# Designing an antibody Fv against a PemK/MazF family toxin

A glutamate on a helix, with a second glutamate on a nearby loop, marks the site where this antibody Fv meets its target, a type II toxin-antitoxin system PemK/MazF family toxin from Schaedlerella arabinosiphila. All structures and effects described here are computed predictions, and binding has not been measured.

Target sequence: MTPFYDSKKCINSFKRRPVLITGGPRNNDYTILPVSTITRKENIDPDFDVKVEPEQYPNINLDRISYIRTHKQTIVHQSSLSKEIGDLKTEYEELYLLVLEKLEEFNKRMMDDAF

Starting Fv: VH: QVQLTESGPGLVAPSQSLSITCTVSGFDLEDYAVHWVRQPPGKGLEWLVVIFTEGKKRYNSALKSRLSISKDNSKSQVFLKMNSLQTDDTAMYYCARLDNPHYWGQGTTLTVSS VL: DIELTQSPATLSVTPGDSVSLSCRASQSISNKLHWYQQKSHESPRLLIKYASELESGIPSRFSGSGSGTDFTLSINSVETEDFGMYFCQQAYGPSPTFGGGTKLEIK

Numbering is sequential along each chain and follows no antibody scheme. Initially, heavy-chain CDR-H1 reaches target Lys41, Lys51 and Glu55, CDR-H2 covers target Lys51, Glu53, Glu55 and Gln56, and light-chain Lys32 hydrogen-bonds to target Asn61. Each design modifies the best design so far and is compared with it.

## 1. Heavy-chain D31I/F52Y, light-chain G93N

Heavy-chain Asp31 forms a salt bridge with target Lys41, and Phe52 lies against target Glu53, Glu55 and Gln56. Light-chain Gly93 grazes target Pro58.

The variant is predicted to bind less tightly than the starting Fv. Ile31 trades the salt bridge for packing around target Lys41 and a backbone hydrogen bond to Lys51. Tyr52 packs only against target Gln56, and Asn93 makes little contact. Heavy-chain Thr53 loses its hold on target Glu53, and these polar losses may outweigh the added packing.

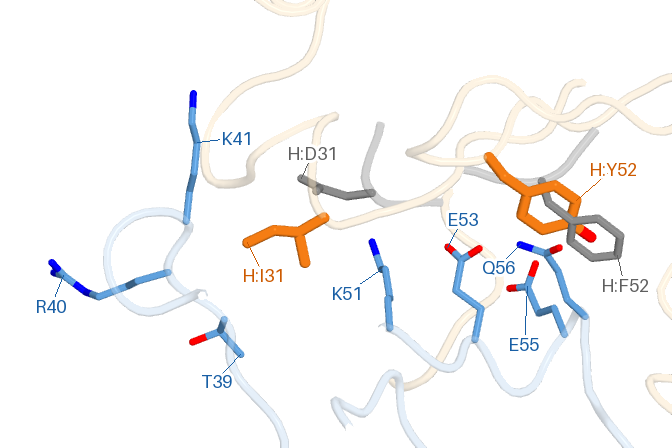
Heavy-chain D31I/F52Y near target Lys41, Lys51, Glu53, Glu55 and Gln56, with old side chains gray, new ones orange and target residues blue. Only one of the repeated predictions is pictured each time, with dashes for its possible hydrogen bonds; the text follows the consensus of the predictions, so the two can differ.

## 2. Heavy-chain D99S

Asp99, in CDR-H3, only brushes target Glu55.

Following D99S, predicted binding is enhanced, and the mutation is kept. Ser99 packs against target Glu55 and hydrogen-bonds to it through its backbone. Replacing an acid with a small neutral residue probably eases repulsion and lets the loop approach.

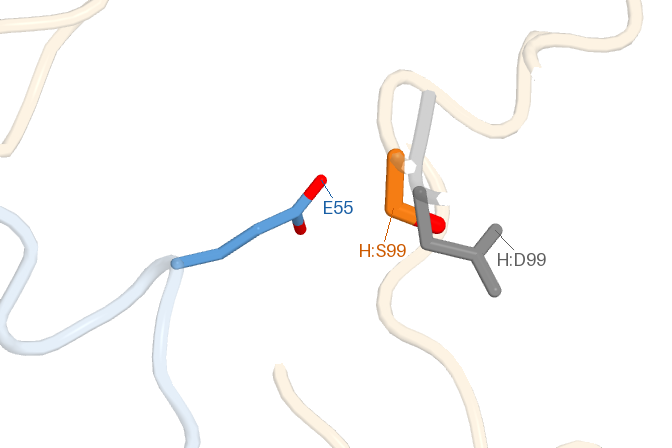
Heavy-chain D99S beside target Glu55.

## 3. Heavy-chain E54R/S99Y, light-chain K32M

Heavy-chain Glu54 pairs with target Lys51, Ser99 holds target Glu55, and light-chain Lys32 bonds to target Asn61.

Against the best design so far, the variant is at a large predicted disadvantage. No reliable binding arrangement emerges. Arginine facing a lysine, a bulky ring replacing serine and a lost hydrogen-bond donor could each contribute.

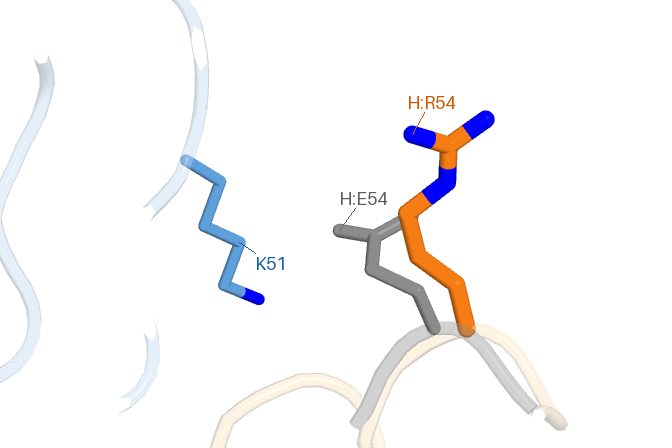
Heavy-chain E54R near target Lys51, superimposed on the earlier design's pose.

## 4. Heavy-chain L98G/S99N, light-chain A91K/G93R

Heavy-chain Leu98 skims target Glu55, to which Ser99 bonds. Light-chain Ala91 and Gly93 lightly touch target Pro58.

This is probably a much worse binder, according to the prediction. Asn99 keeps the bond to target Glu55 and adds one to the Asp63 backbone, while the other new residues contribute little contact. Heavy-chain His35 loses its hydrogen bond to target Glu55, and heavy-chain Glu54 sits near target Glu53. Disturbing the surroundings of these glutamates may cost more than Asn99 gains.

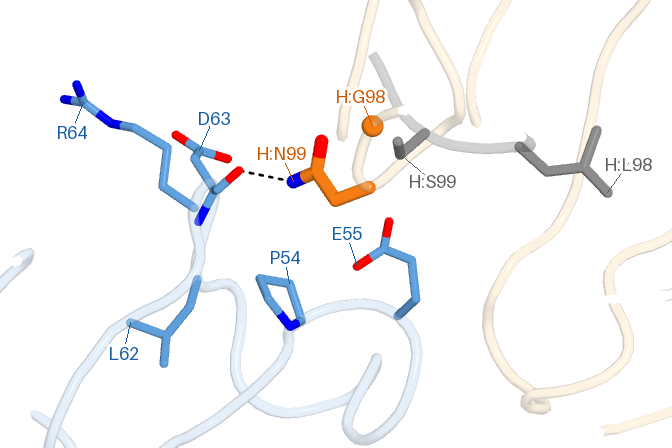
Heavy-chain L98G/S99N with target Pro54, Glu55 and Asp63.

## 5. Heavy-chain Y32N

Tyr32, in CDR-H1, has only marginal contact with target Glu53.

With Y32N in place, the Fv roughly matches the best design so far in predicted binding. Asn32 makes no persistent contact, suggesting that the ring adds little. Tyr32 stays.

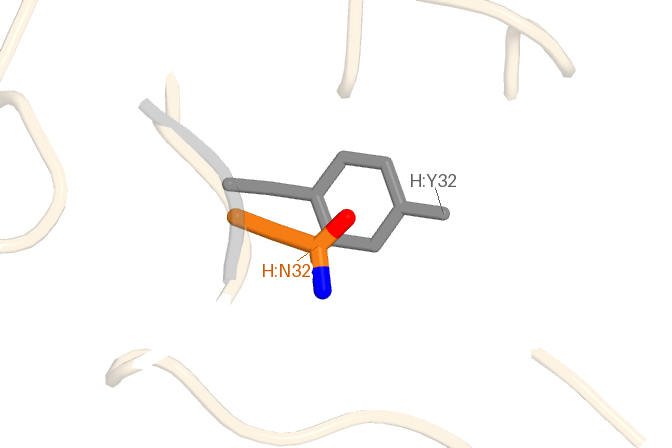
Heavy-chain Y32N, with no target residue close enough to draw.

## 6. Heavy-chain F52G/T53R/K56L, light-chain G93T

In CDR-H2, Phe52 covers target Glu53, Glu55 and Gln56, Thr53 hydrogen-bonds to target Lys51 and Glu53, and Lys56 bonds to target Gln56. Light-chain Gly93 grazes target Pro58.

On this prediction, the mutations would make binding far weaker. The Fv finds no dependable placement, plausibly because CDR-H2 loses its ring and polar partners together.

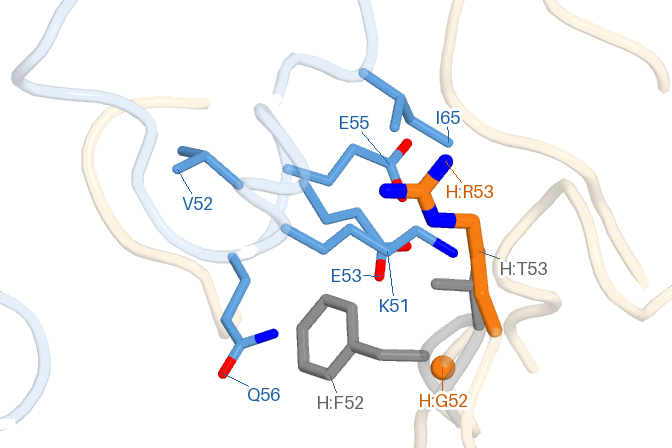
Heavy-chain F52G/T53R near target Lys51, Glu53, Glu55 and Gln56, superimposed on the earlier design's pose.

## 7. Heavy-chain E30D

Glu30, in CDR-H1, forms a salt bridge with target Lys41 and a backbone hydrogen bond to target Lys51.

The variant is expected to bind about as tightly as the best design so far. Asp30 preserves both interactions, so either acid seems able to reach the lysine. Glu30 stays.

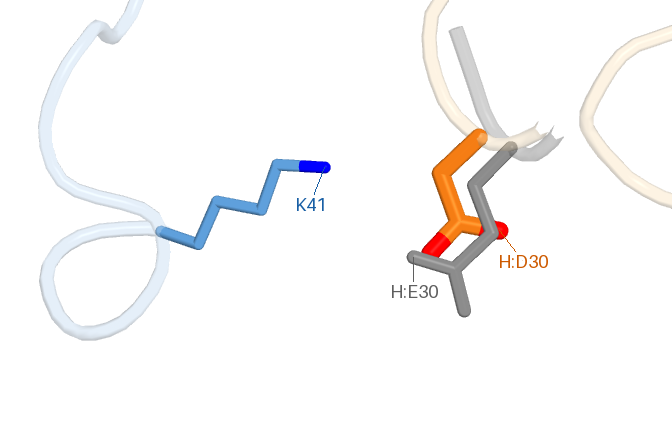
Heavy-chain E30D beside target Lys41.

## 8. Heavy-chain A33S/E54D, light-chain S30R

Heavy-chain Ala33 brushes target Glu53 and Glu55, and Glu54 forms a salt bridge with target Lys51. Light-chain Ser30 has no lasting contact.

Following these mutations, modelled binding is enhanced, and all three carry forward. Ser33 hydrogen-bonds to target Glu53, and Arg30 just reaches target Asn59, Asn61 and Glu91. However, Asp54 gives up the salt bridge and sits near the like charge of target Glu53, while heavy-chain Lys56 loses its bond to target Gln56. The new hydroxyl may help, but its effect is not isolated.

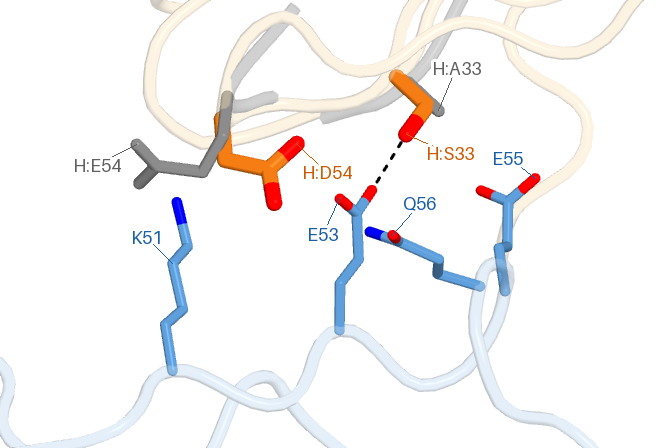
Heavy-chain A33S/E54D with target Lys51, Glu53, Glu55 and Gln56.

## 9. Heavy-chain H35R/F52Q/D54N

His35 hydrogen-bonds to target Glu55, Phe52 packs against that glutamate and its neighbours, and Asp54 lies near target Glu53.

The predicted advantage goes to the best design so far, by a wide margin. The variant's position on the target is uncertain. Losing the ring and fitting a long arginine beside target Glu55 may overwhelm any benefit from neutralising Asp54.

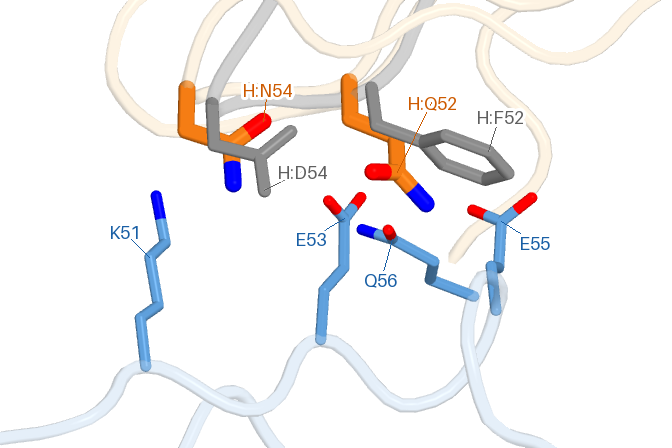
Heavy-chain F52Q/D54N near target Lys51, Glu53, Glu55 and Gln56, superimposed on the earlier design's pose.

## 10. Heavy-chain Y32R/F52Y, light-chain Y92L/P96S

Heavy-chain Tyr32 skims target Glu53, and Phe52 covers target Glu53, Glu55 and Gln56. In CDR-L3, Tyr92 rests against target Asn59, while Pro96 has no stable contact.

The prediction marks this as probably a better binder, and all four mutations are kept. Tyr52 retains the ring's packing, Arg32 and Leu92 touch the target only lightly, and Ser96 stays clear. The gains appear in CDR-H3, where the Ser99 side chain hydrogen-bonds to target Glu55 and Asn100 bonds to the target Asp63 backbone. The effect may be indirect, and no single mutation can be credited.

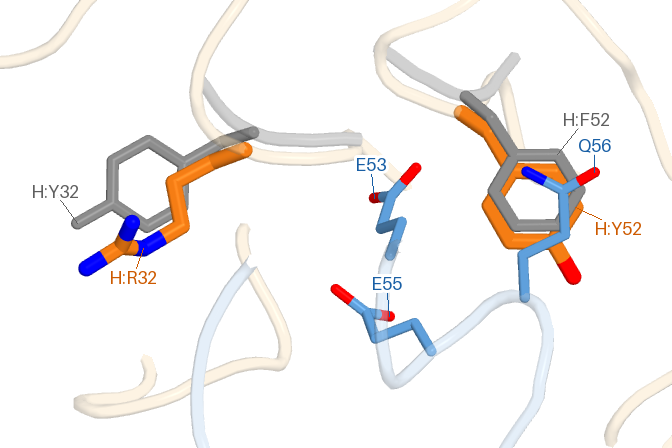
Heavy-chain Y32R/F52Y with target Glu53, Glu55 and Gln56.

## 11. Heavy-chain Y52P

Tyr52 lies across target Glu53, Glu55 and Gln56.

With Y52P in place, the Fv is predicted to fall far short of the best design so far. No convincing complex forms. Proline removes the aromatic surface and may also distort CDR-H2.

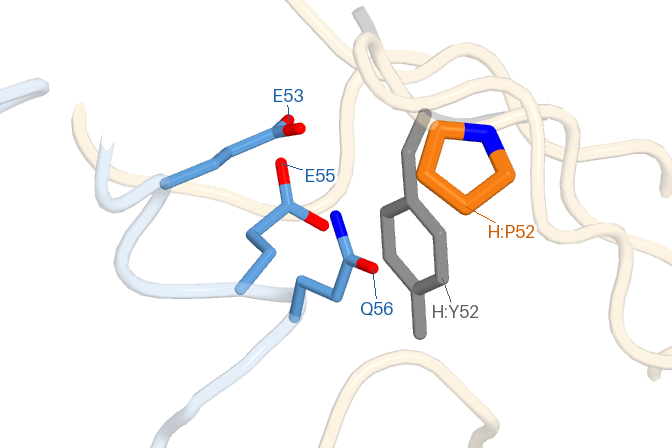
Heavy-chain Y52P near target Glu53, Glu55 and Gln56, superimposed on the earlier design's pose.

## 12. Heavy-chain D31E/Y52R/N100K

Asp31 pairs with target Lys41, Tyr52 covers target Glu53, Glu55 and Gln56, and Asn100 bonds to the target Asp63 backbone.

On this prediction, binding would be much weaker. The variant has no well-defined pose, despite adding positive charge near target acids. Loss of the ring is a likely contributor, though the other mutations may matter too.

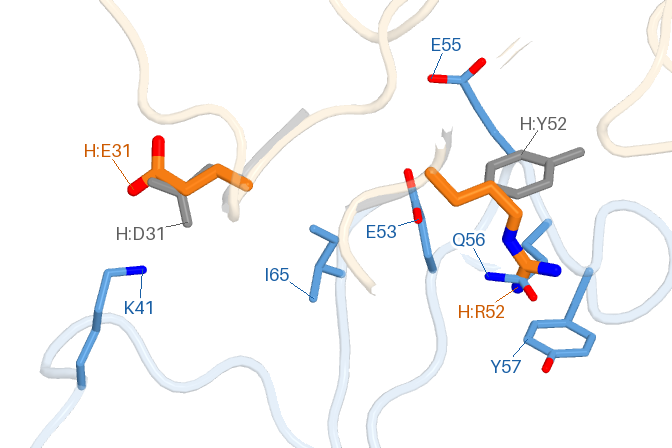
Heavy-chain D31E/Y52R near target Lys41, Glu53, Glu55 and Gln56, superimposed on the earlier design's pose.

## 13. Heavy-chain T53E

Thr53 hydrogen-bonds to target Lys51 and Glu53, engaging the latter through both side chain and backbone.

The variant is predicted to bind far less tightly than the best design so far. The new glutamate packs against both residues but loses the hydrogen bonds and puts negative charge beside target Glu53. Heavy-chain Glu30 also loses its salt bridge, and light-chain Lys32 its bond to the target Pro58 backbone. A compact hydroxyl can both donate and accept hydrogen bonds, which probably suits this lysine and glutamate pair better.

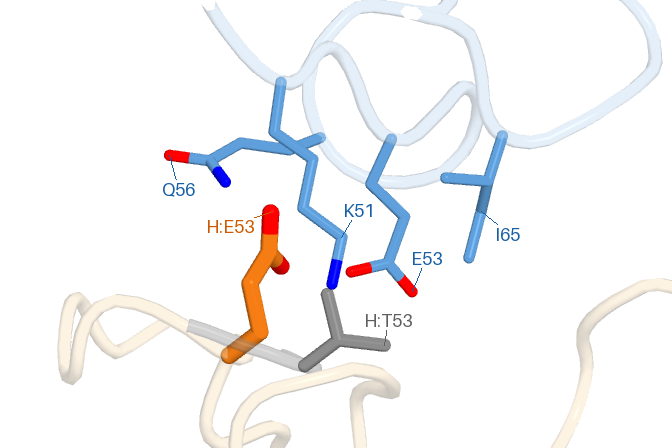
Heavy-chain T53E with target Lys51, Glu53, Gln56 and Ile65.

## 14. Heavy-chain Y52F

Tyr52 packs against target Glu53, Glu55 and Gln56.

Following Y52F, computed binding is essentially unaltered. Phe52 covers the same residues, and heavy-chain Ser33 adds a backbone bond to target Glu53. The ring appears to matter more than its hydroxyl, so F52Y alone is unlikely to explain design 10. Tyr52 stays.

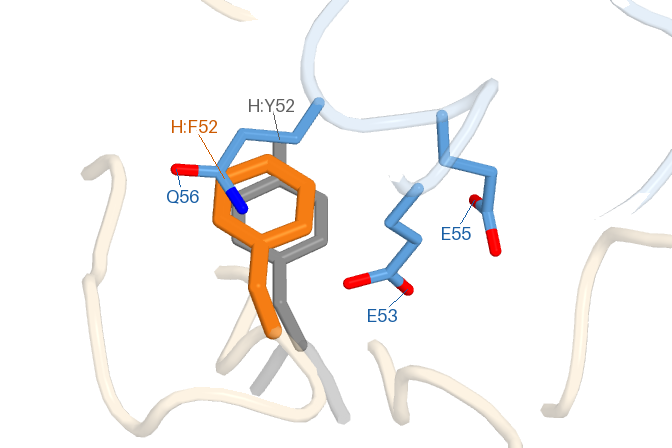
Heavy-chain Y52F with target Glu53, Glu55 and Gln56.

## 15. Light-chain L92M

Leu92, in CDR-L3, grazes target Pro58 and Asn59.

Against the best design so far, the predicted result is roughly a tie. Met92 packs against target Asn59, but this peripheral contact seems to add little. Leu92 stays.

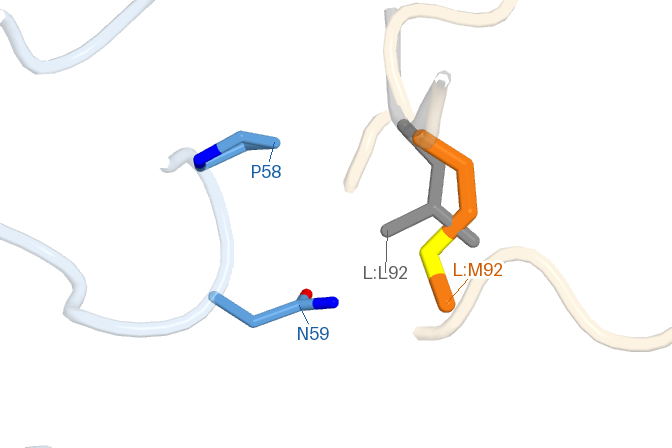
Light-chain L92M beside target Pro58 and Asn59.

## What the predictions favor

Design 10 is the best overall, with a confidently modelled interface and far better predicted binding than the starting Fv. It carries heavy-chain Y32R/A33S/F52Y/E54D/D99S and light-chain S30R/Y92L/P96S.

Final Fv: VH: QVQLTESGPGLVAPSQSLSITCTVSGFDLEDRSVHWVRQPPGKGLEWLVVIYTDGKKRYNSALKSRLSISKDNSKSQVFLKMNSLQTDDTAMYYCARLSNPHYWGQGTTLTVSS VL: DIELTQSPATLSVTPGDSVSLSCRASQSIRNKLHWYQQKSHESPRLLIKYASELESGIPSRFSGSGSGTDFTLSINSVETEDFGMYFCQQALGPSSTFGGGTKLEIK

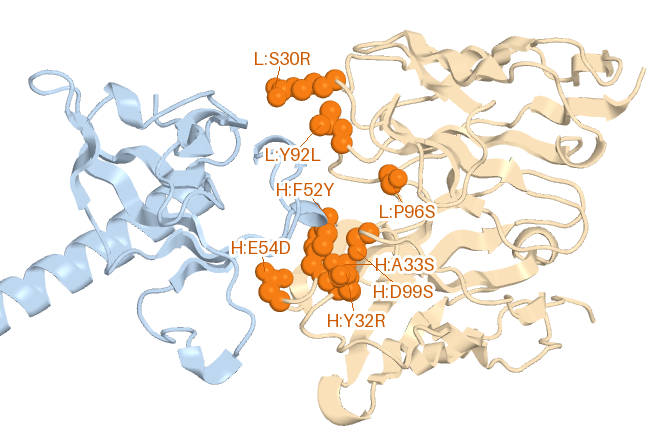
The final complex, with the target pale blue, the Fv pale orange and side chains that differ from the start as orange spheres.

The predictions favor an aromatic ring, phenylalanine or tyrosine, at heavy-chain position 52, surrounded by compact hydrogen-bonding residues. Heavy-chain Ser33 and Thr53 engage target Glu53, His35 and Ser99 engage target Glu55, and Asn100 reaches the target Asp63 backbone.

Charged partners sit farther out. Acids at heavy-chain positions 30 and 31 meet target Lys41, with either acid tolerated at 30. In the final model, light-chain Arg30 pairs with target Glu91, and light-chain Lys32 bonds to target Asn61 and the Pro58 backbone. Heavy-chain position 32 and light-chain position 92 appear tolerant.

The predictions disfavor glutamate at heavy-chain position 53, aspartate at 99 and loss of the ring at 52. Simply adding positive charge near the target glutamates is not supported either: designs with arginine at heavy-chain position 35, 52, 53 or 54 all have much weaker predicted binding, although each carries other mutations.